Client: Which surface of the target, a DUF3006 domain-containing protein from a Bacillota bacterium, does this minibinder cover?

Target: MYYSFEHFEKDTAVLEDDEENRVLVPRALLPSEVKTGDVFTREGKAYRFAPQETERRREAVRRLQQKLRKRK

Starting binder: SARRQRRFEANTDEIIAALEGAPSREAMLRVVTDEAVPILSQISSPLPRLQFLALVMDRVEEAAKSPEVAARLEGGQEPFVEELLSRIEERMQ

Consultant: It covers a helix near the target's C-terminus and a neighbouring acidic patch of strands and loops. All the structures and binding outcomes here are computed, not measured.

Binder helix 3 lays L47, L50 and L53 along the target helix, over A60, V61, L64 and L68. Acidic side chains from binder helices 3 and 5 pair with target K67, R71 and K72. At the acidic patch, binder R4 and R7 form salt bridges with target E20, while binder S44 and S45 hydrogen-bond to target E6 and E16, respectively. Each trial alters the incumbent, the best binder so far, and is compared with it.

Client: What does the first trial, A64->T in binder helix 3, do?

Consultant: It is predicted to leave binding about the same. Neither alanine nor threonine makes lasting contact with the target, so the added hydroxyl presumably has nothing to engage. The starting design remains the incumbent.

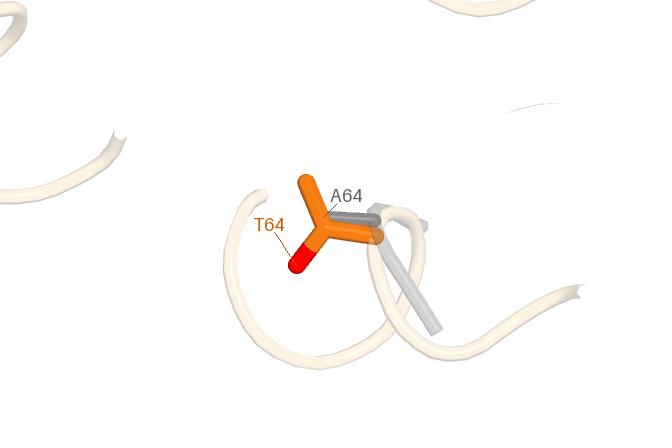
The binder substitution A64->T has no target residue close enough to draw; close-ups show old side chains in gray, new ones in orange and target residues in blue. Here and below, any dashes link polar atoms that lie close in one sampled model; the discussion ignores those that don't recur across predictions.

Client: What about L53->F with D58->R, both in helix 3?

Consultant: The pair is predicted to weaken binding and is set aside. Phenylalanine still meets target L68, but arginine loses the salt bridges that binder D58 makes with target K67 and R71. A positive charge beside those basic residues is a plausible liability, though either substitution could contribute.

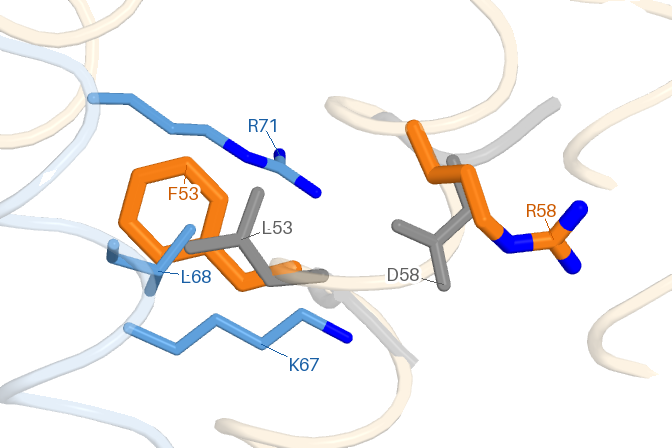
Binder D58->R and L53->F are shown with target K67, L68 and R71.

Client: And A54->D, in the same helix?

Consultant: This is expected to enhance affinity. Alanine only grazes target L64, L68 and R71, whereas aspartate rests against L64 and K67 and forms salt bridges with K67 and R71. Binder M57 also gains a backbone hydrogen bond to target R71. The charge pairing likely outweighs the contacts lost at binder Q51 and V81. This variant becomes the incumbent.

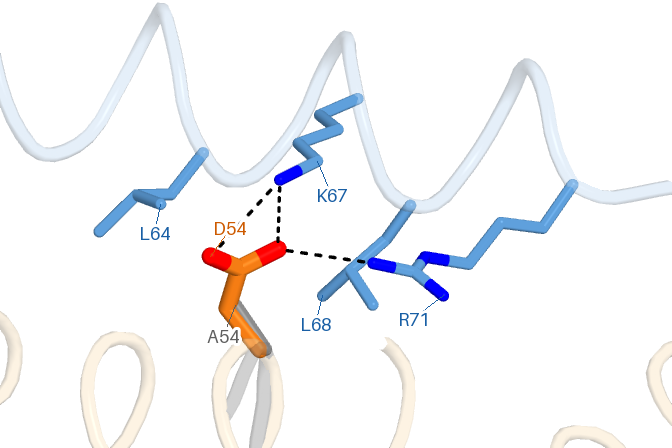
Binder A54->D is shown with target L64, K67, L68 and R71.

Client: How does I16->L in helix 1 fare alongside S45->L in the loop before helix 3?

Consultant: Together they are predicted to stabilize the complex, and both are carried forward. Binder position 16 stays off the interface. At 45, serine's hydrogen bond to target E16 gives way to leucine lying across target S4, E6 and E16. Binder S44 and D58 also lose polar links. Broader coverage of the strands may explain the gain, but this trial cannot divide the credit.

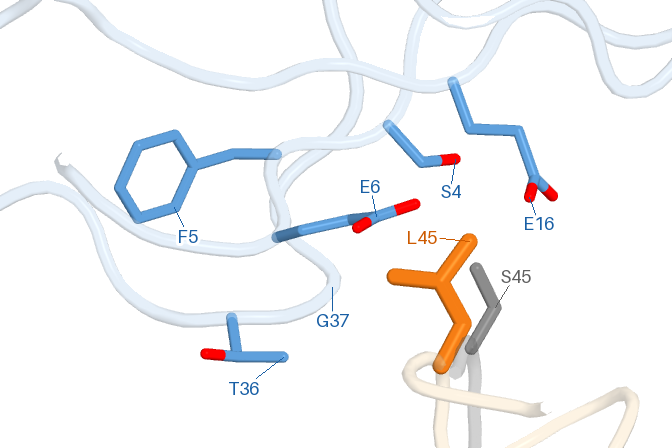
Binder S45->L is shown with target S4, F5, E6, E16, T36 and G37.

Client: What happens with L45->G?

Consultant: The predicted effect is negative, so leucine stays. Glycine gives up the contacts with target S4, E6 and E16, and a new hydrogen bond from binder S44 to target E16 apparently cannot compensate. That suggests the leucine side chain contributes, although glycine may also loosen the loop.

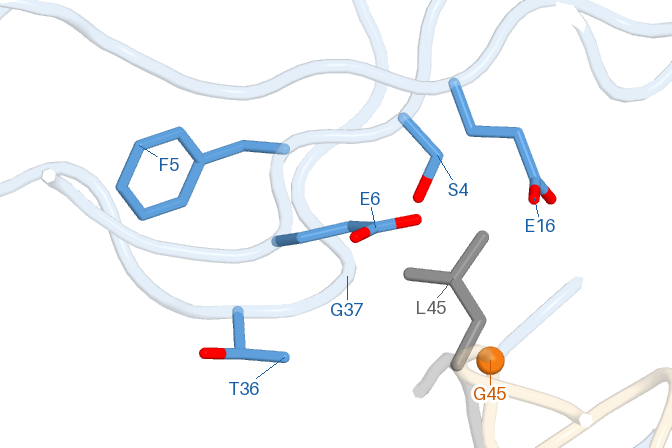
Binder L45->G is shown with target S4, E6, E16 and nearby residues.

Client: How about R4->N in helix 1?

Consultant: It is expected to hurt and is not kept. Arginine forms salt bridges with target E16 and E20, while the shorter, neutral asparagine only touches and hydrogen-bonds to E20. Losing charge pairing at an acidic patch is the likely cost.

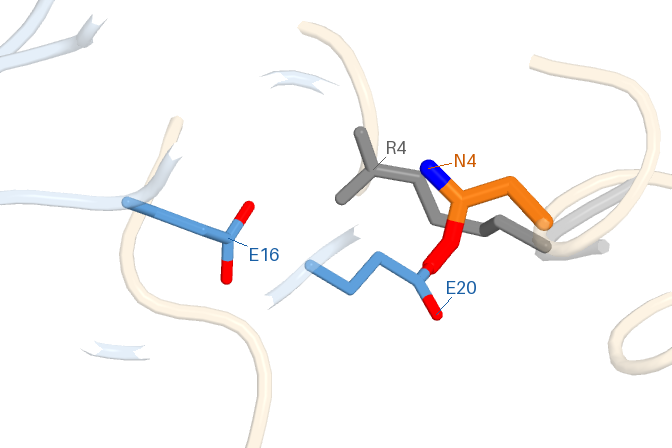
Binder R4->N is shown with target E16 and E20.

Client: And R4->N combined with V81->E in helix 5?

Consultant: This too is predicted to weaken binding relative to the incumbent. Asparagine again trades the salt bridges for a hydrogen bond to target E20. Binder position 81 has no persistent target contact as valine or glutamate, so the added acid finds no partner. Neither is retained.

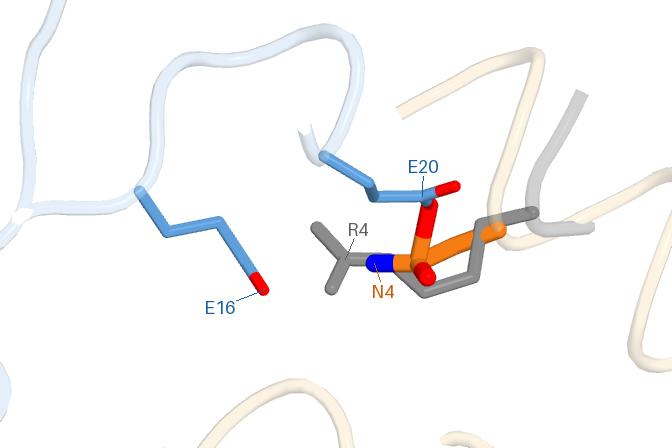
Binder R4->N, from the variant also carrying V81->E, is shown with target E16 and E20.

Client: What does L53->W do in helix 3?

Consultant: It is expected to reduce affinity, so leucine remains. Tryptophan touches target L68 just as leucine does, and binder D54 gains a backbone hydrogen bond to target R71. The contacts do not explain the decline, though a bulky ring may fit poorly here.

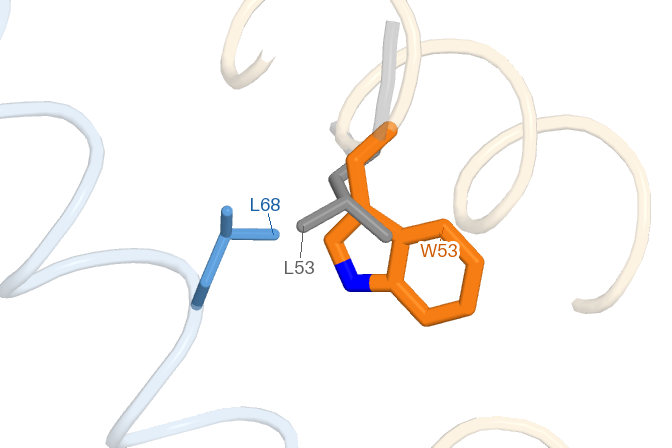
Binder L53->W is shown with target L68.

Client: Suppose helix 3 takes L50->I and D54->Y?

Consultant: That is predicted to destabilize the complex, and the incumbent stands. Isoleucine keeps leucine's contacts with target V61, L64 and Q65. Tyrosine lies against target L64, K67 and R71 and hydrogen-bonds to R71, but cannot reproduce aspartate's salt bridges. The missing charge is a likely cause, although isoleucine's different branching could also matter.

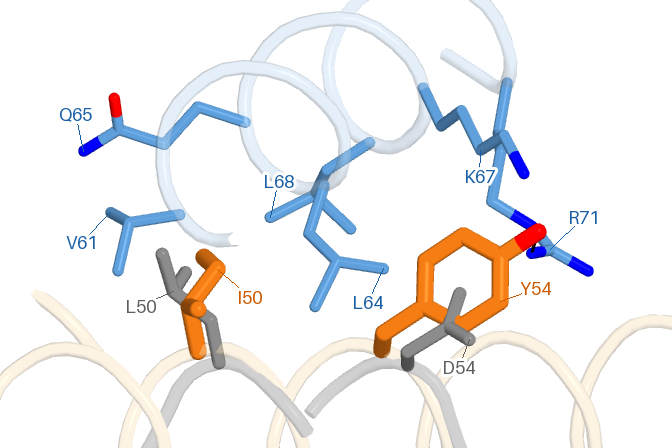
Binder D54->Y and L50->I are shown with target V61, L64, Q65, K67, L68 and R71.

Client: What of L50->Q with M57->A, also in helix 3?

Consultant: The predicted effect is strongly negative, and both are dropped. Glutamine keeps target L64 and Q65 but loses V61. Alanine gives up methionine's contact with target R71 and merely brushes K72, while binder L53 comes away from target L68. Together they appear to erode the nonpolar seam between the helices.

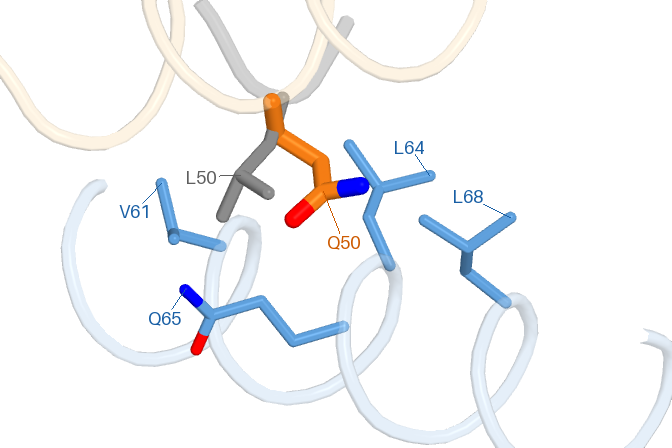
Binder L50->Q is shown with target V61, L64, Q65 and L68.

Client: And L45->H in the loop with D58->W in helix 3?

Consultant: They are predicted to weaken binding greatly and are not adopted. Histidine retains leucine's neighbours and adds hydrogen bonds to target S4 and E6. Tryptophan, however, loses aspartate's salt bridge to target R71 without a replacement, and binder L53 parts from target L68. The damage may lie along the target helix, but histidine cannot be cleared.

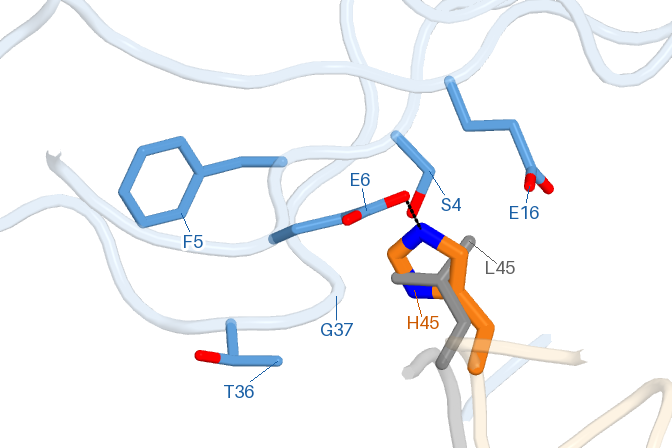
Binder L45->H is shown with target S4, E6, E16 and nearby residues.

Client: How do R4->S in helix 1 and L85->Q in helix 5 compare?

Consultant: Expected affinity is essentially unchanged, so the incumbent holds. Serine replaces arginine's salt bridges with a hydrogen bond to target E20. Glutamine keeps leucine's contact with target K72, adds L68 and hydrogen-bonds to the L68 backbone. Binder D58 and E89 also regain salt bridges to target K67 and K72, respectively. These gains may offset a loss at position 4, but neither substitution is tried alone.

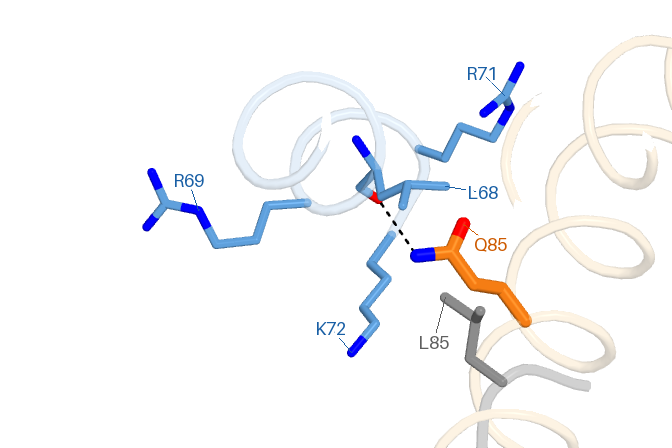
Binder L85->Q is shown with target L68, R69, R71 and K72.

Client: What about S1->L at the N-terminus with L50->N in helix 3?

Consultant: The combination is expected to hurt and is set aside. Binder residue 1 goes from skimming target D18 and E20 to a backbone-to-backbone hydrogen bond with D18. Asparagine at 50 hydrogen-bonds to the backbone of target V61 and touches L64, but loses leucine's snug contact with V61 and Q65. A small polar group may cover this largely nonpolar spot poorly, though the two effects are not separated.

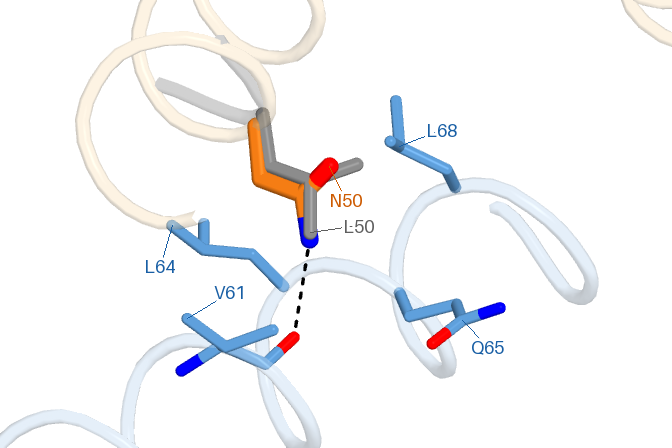
Binder L50->N is shown with target V61, L64, Q65 and L68.

Client: What does L45->M do in the loop?

Consultant: The predicted effect is neutral, and leucine is retained. Methionine keeps only target E6 of leucine's partners, and binder R4 loses its salt bridge to target E16. Meanwhile, binder S44 regains its hydrogen bond to target E6, and binder D58 its bridge to target K67. Another sizeable nonpolar side chain seems acceptable here.

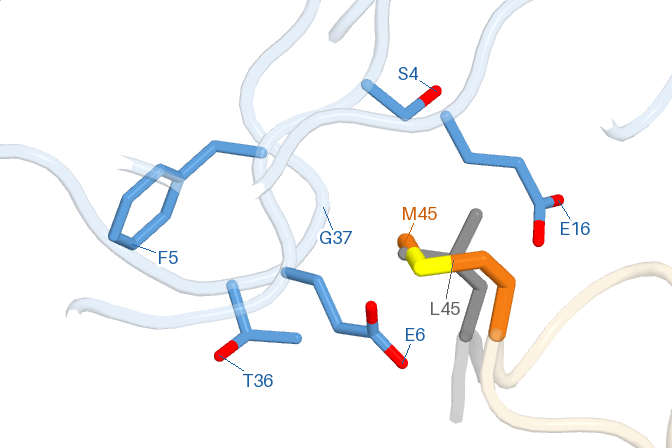
Binder L45->M is shown with target S4, E6, E16 and nearby residues.

Client: And R4->H in helix 1?

Consultant: It is expected to reduce affinity, so arginine stays. Like asparagine, histidine touches and hydrogen-bonds to target E20 but forms no salt bridge with it or E16. Being shorter and mostly uncharged, it probably cannot stand in for arginine.

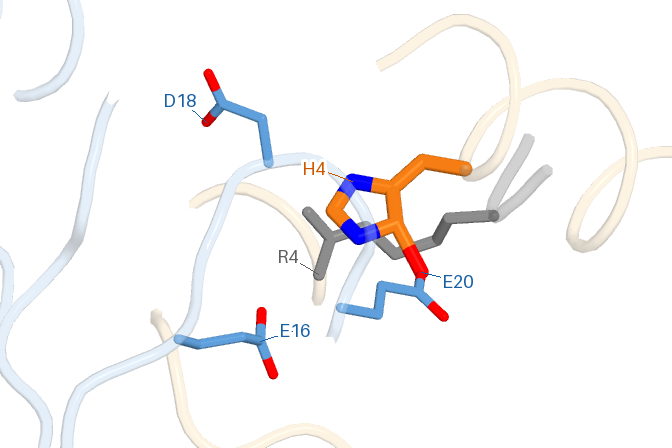
Binder R4->H is shown with target E16, D18 and E20.

Client: How does L47->D fare, near the start of helix 3?

Consultant: It is predicted to destabilize the complex and is not kept. Leucine spans target R57, A60 and V61, whereas aspartate touches only V61 and forms no salt bridge with R57. The site seems to reward nonpolar coverage despite the nearby positive charge.

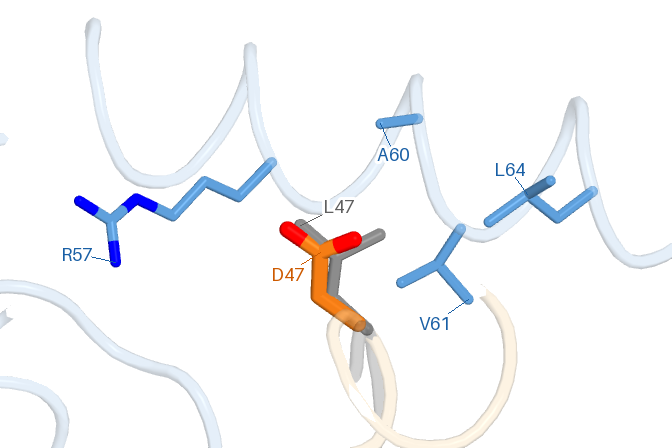
Binder L47->D is shown with target R57, A60, V61 and L64.

Client: What about P46->A in helix 3 with L85->F in helix 5?

Consultant: The predicted effect is negative, leaving the incumbent in place. Alanine loses proline's faint contact with target T36 and V61. Phenylalanine keeps target K72 and adds L68, but binder L53 loses L68. The ring may displace that leucine, or removing proline may alter the start of the helix.

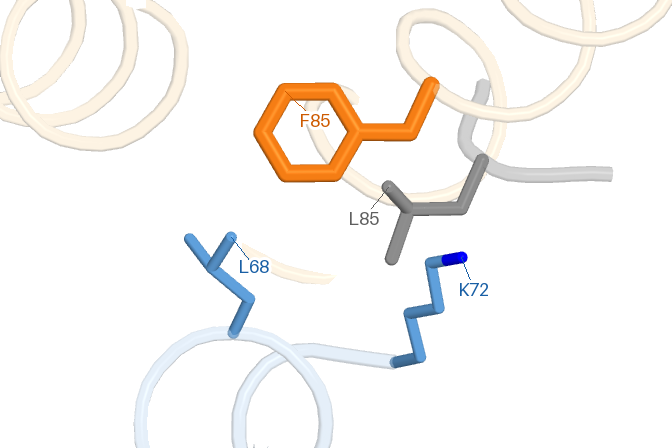
Binder L85->F is shown with target L68 and K72.

Client: And L53->P in helix 3?

Consultant: It is predicted to weaken binding severely and is discarded. Leucine rests against target L68, but the proline variant cannot be placed reliably on the target, so its contacts are unknown. Proline lacks a backbone amide hydrogen and probably disrupts this central helix.

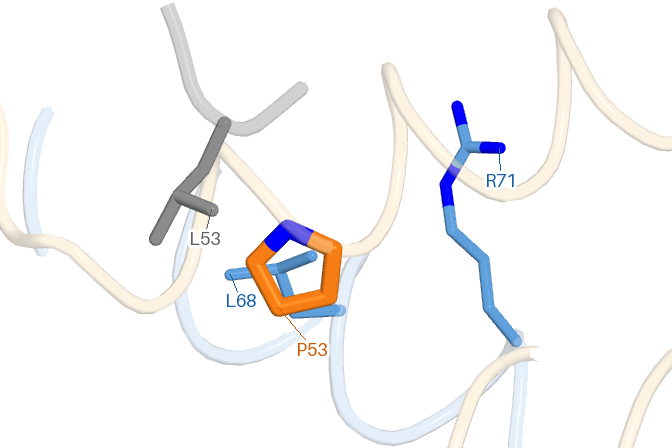
Binder L53->P, laid onto the incumbent's pose, is shown with target L68 and R71.

Client: What does E82->Q do in helix 5?

Consultant: It is expected to help, and this variant becomes the incumbent. Glutamate has no lasting target contact in the preceding incumbent, whereas glutamine settles against target K72. Binder R3 gains a hydrogen bond to the backbone of target E19, binder D58 regains its bridge to target K67, and binder L85 reaches target R71. Why removing an acid helps beside a lysine is unclear, but the interface may seat better overall.

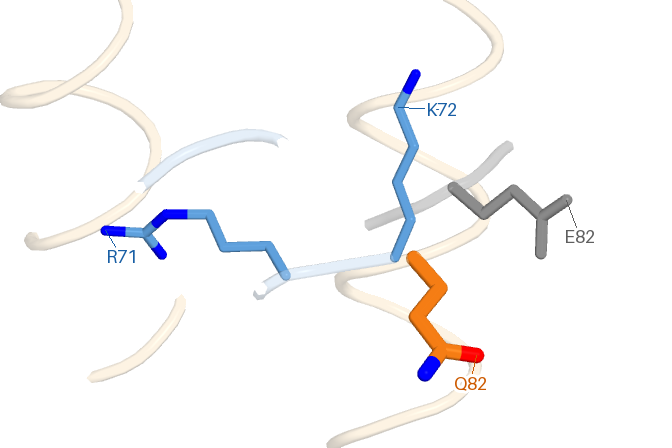
Binder E82->Q is shown with target R71 and K72.

Client: Which design is best overall?

Consultant: The one carrying I16->L, S45->L, A54->D and E82->Q. It is predicted to bind far more strongly than the starting design, with a confidently modelled interface.

Final binder: SARRQRRFEANTDEILAALEGAPSREAMLRVVTDEAVPILSQISLPLPRLQFLDLVMDRVEEAAKSPEVAARLEGGQEPFVQELLSRIEERMQ

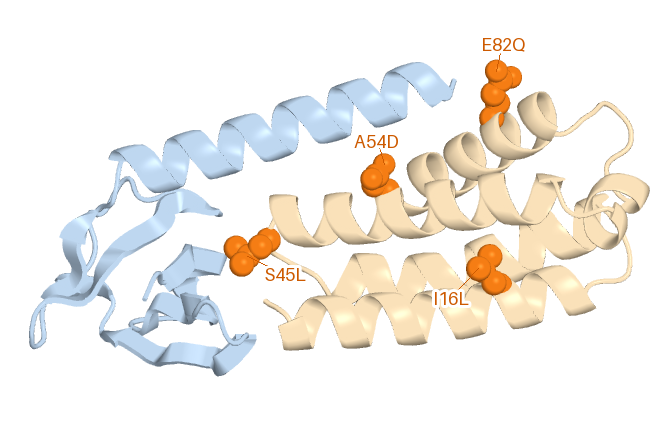
The whole final complex is shown with the target in pale blue, the binder in pale orange and side chains that differ from the start as orange spheres.

Client: So what does this target want from a binder?

Consultant: The predictions favor an intact helix 3 with leucines at 47, 50 and 53 covering the nonpolar face of the target helix, and binder M57 beside target R71. They favor aspartates at binder 54 and 58 to pair with target K67 and R71, supported by binder E61. Near target K72, they favor neutral glutamine at binder 82, alongside binder L85 and E89. The evidence for positions 50, 57, 58 and 85 comes only from paired substitutions.

At the acidic patch, they favor leucine or methionine at binder 45 and arginine at binder 4, next to the untested R7. Serine at 4 holds level only in company with L85->Q.

They argue against proline or bulky rings at 53, glycine at 45, aspartate at 47, and asparagine or histidine at 4. More tentatively, they disfavor polar residues at 50 and removing the acids at 54 and 58. A new hydrogen bond is no assurance of better predicted binding when it costs a salt bridge or nonpolar coverage.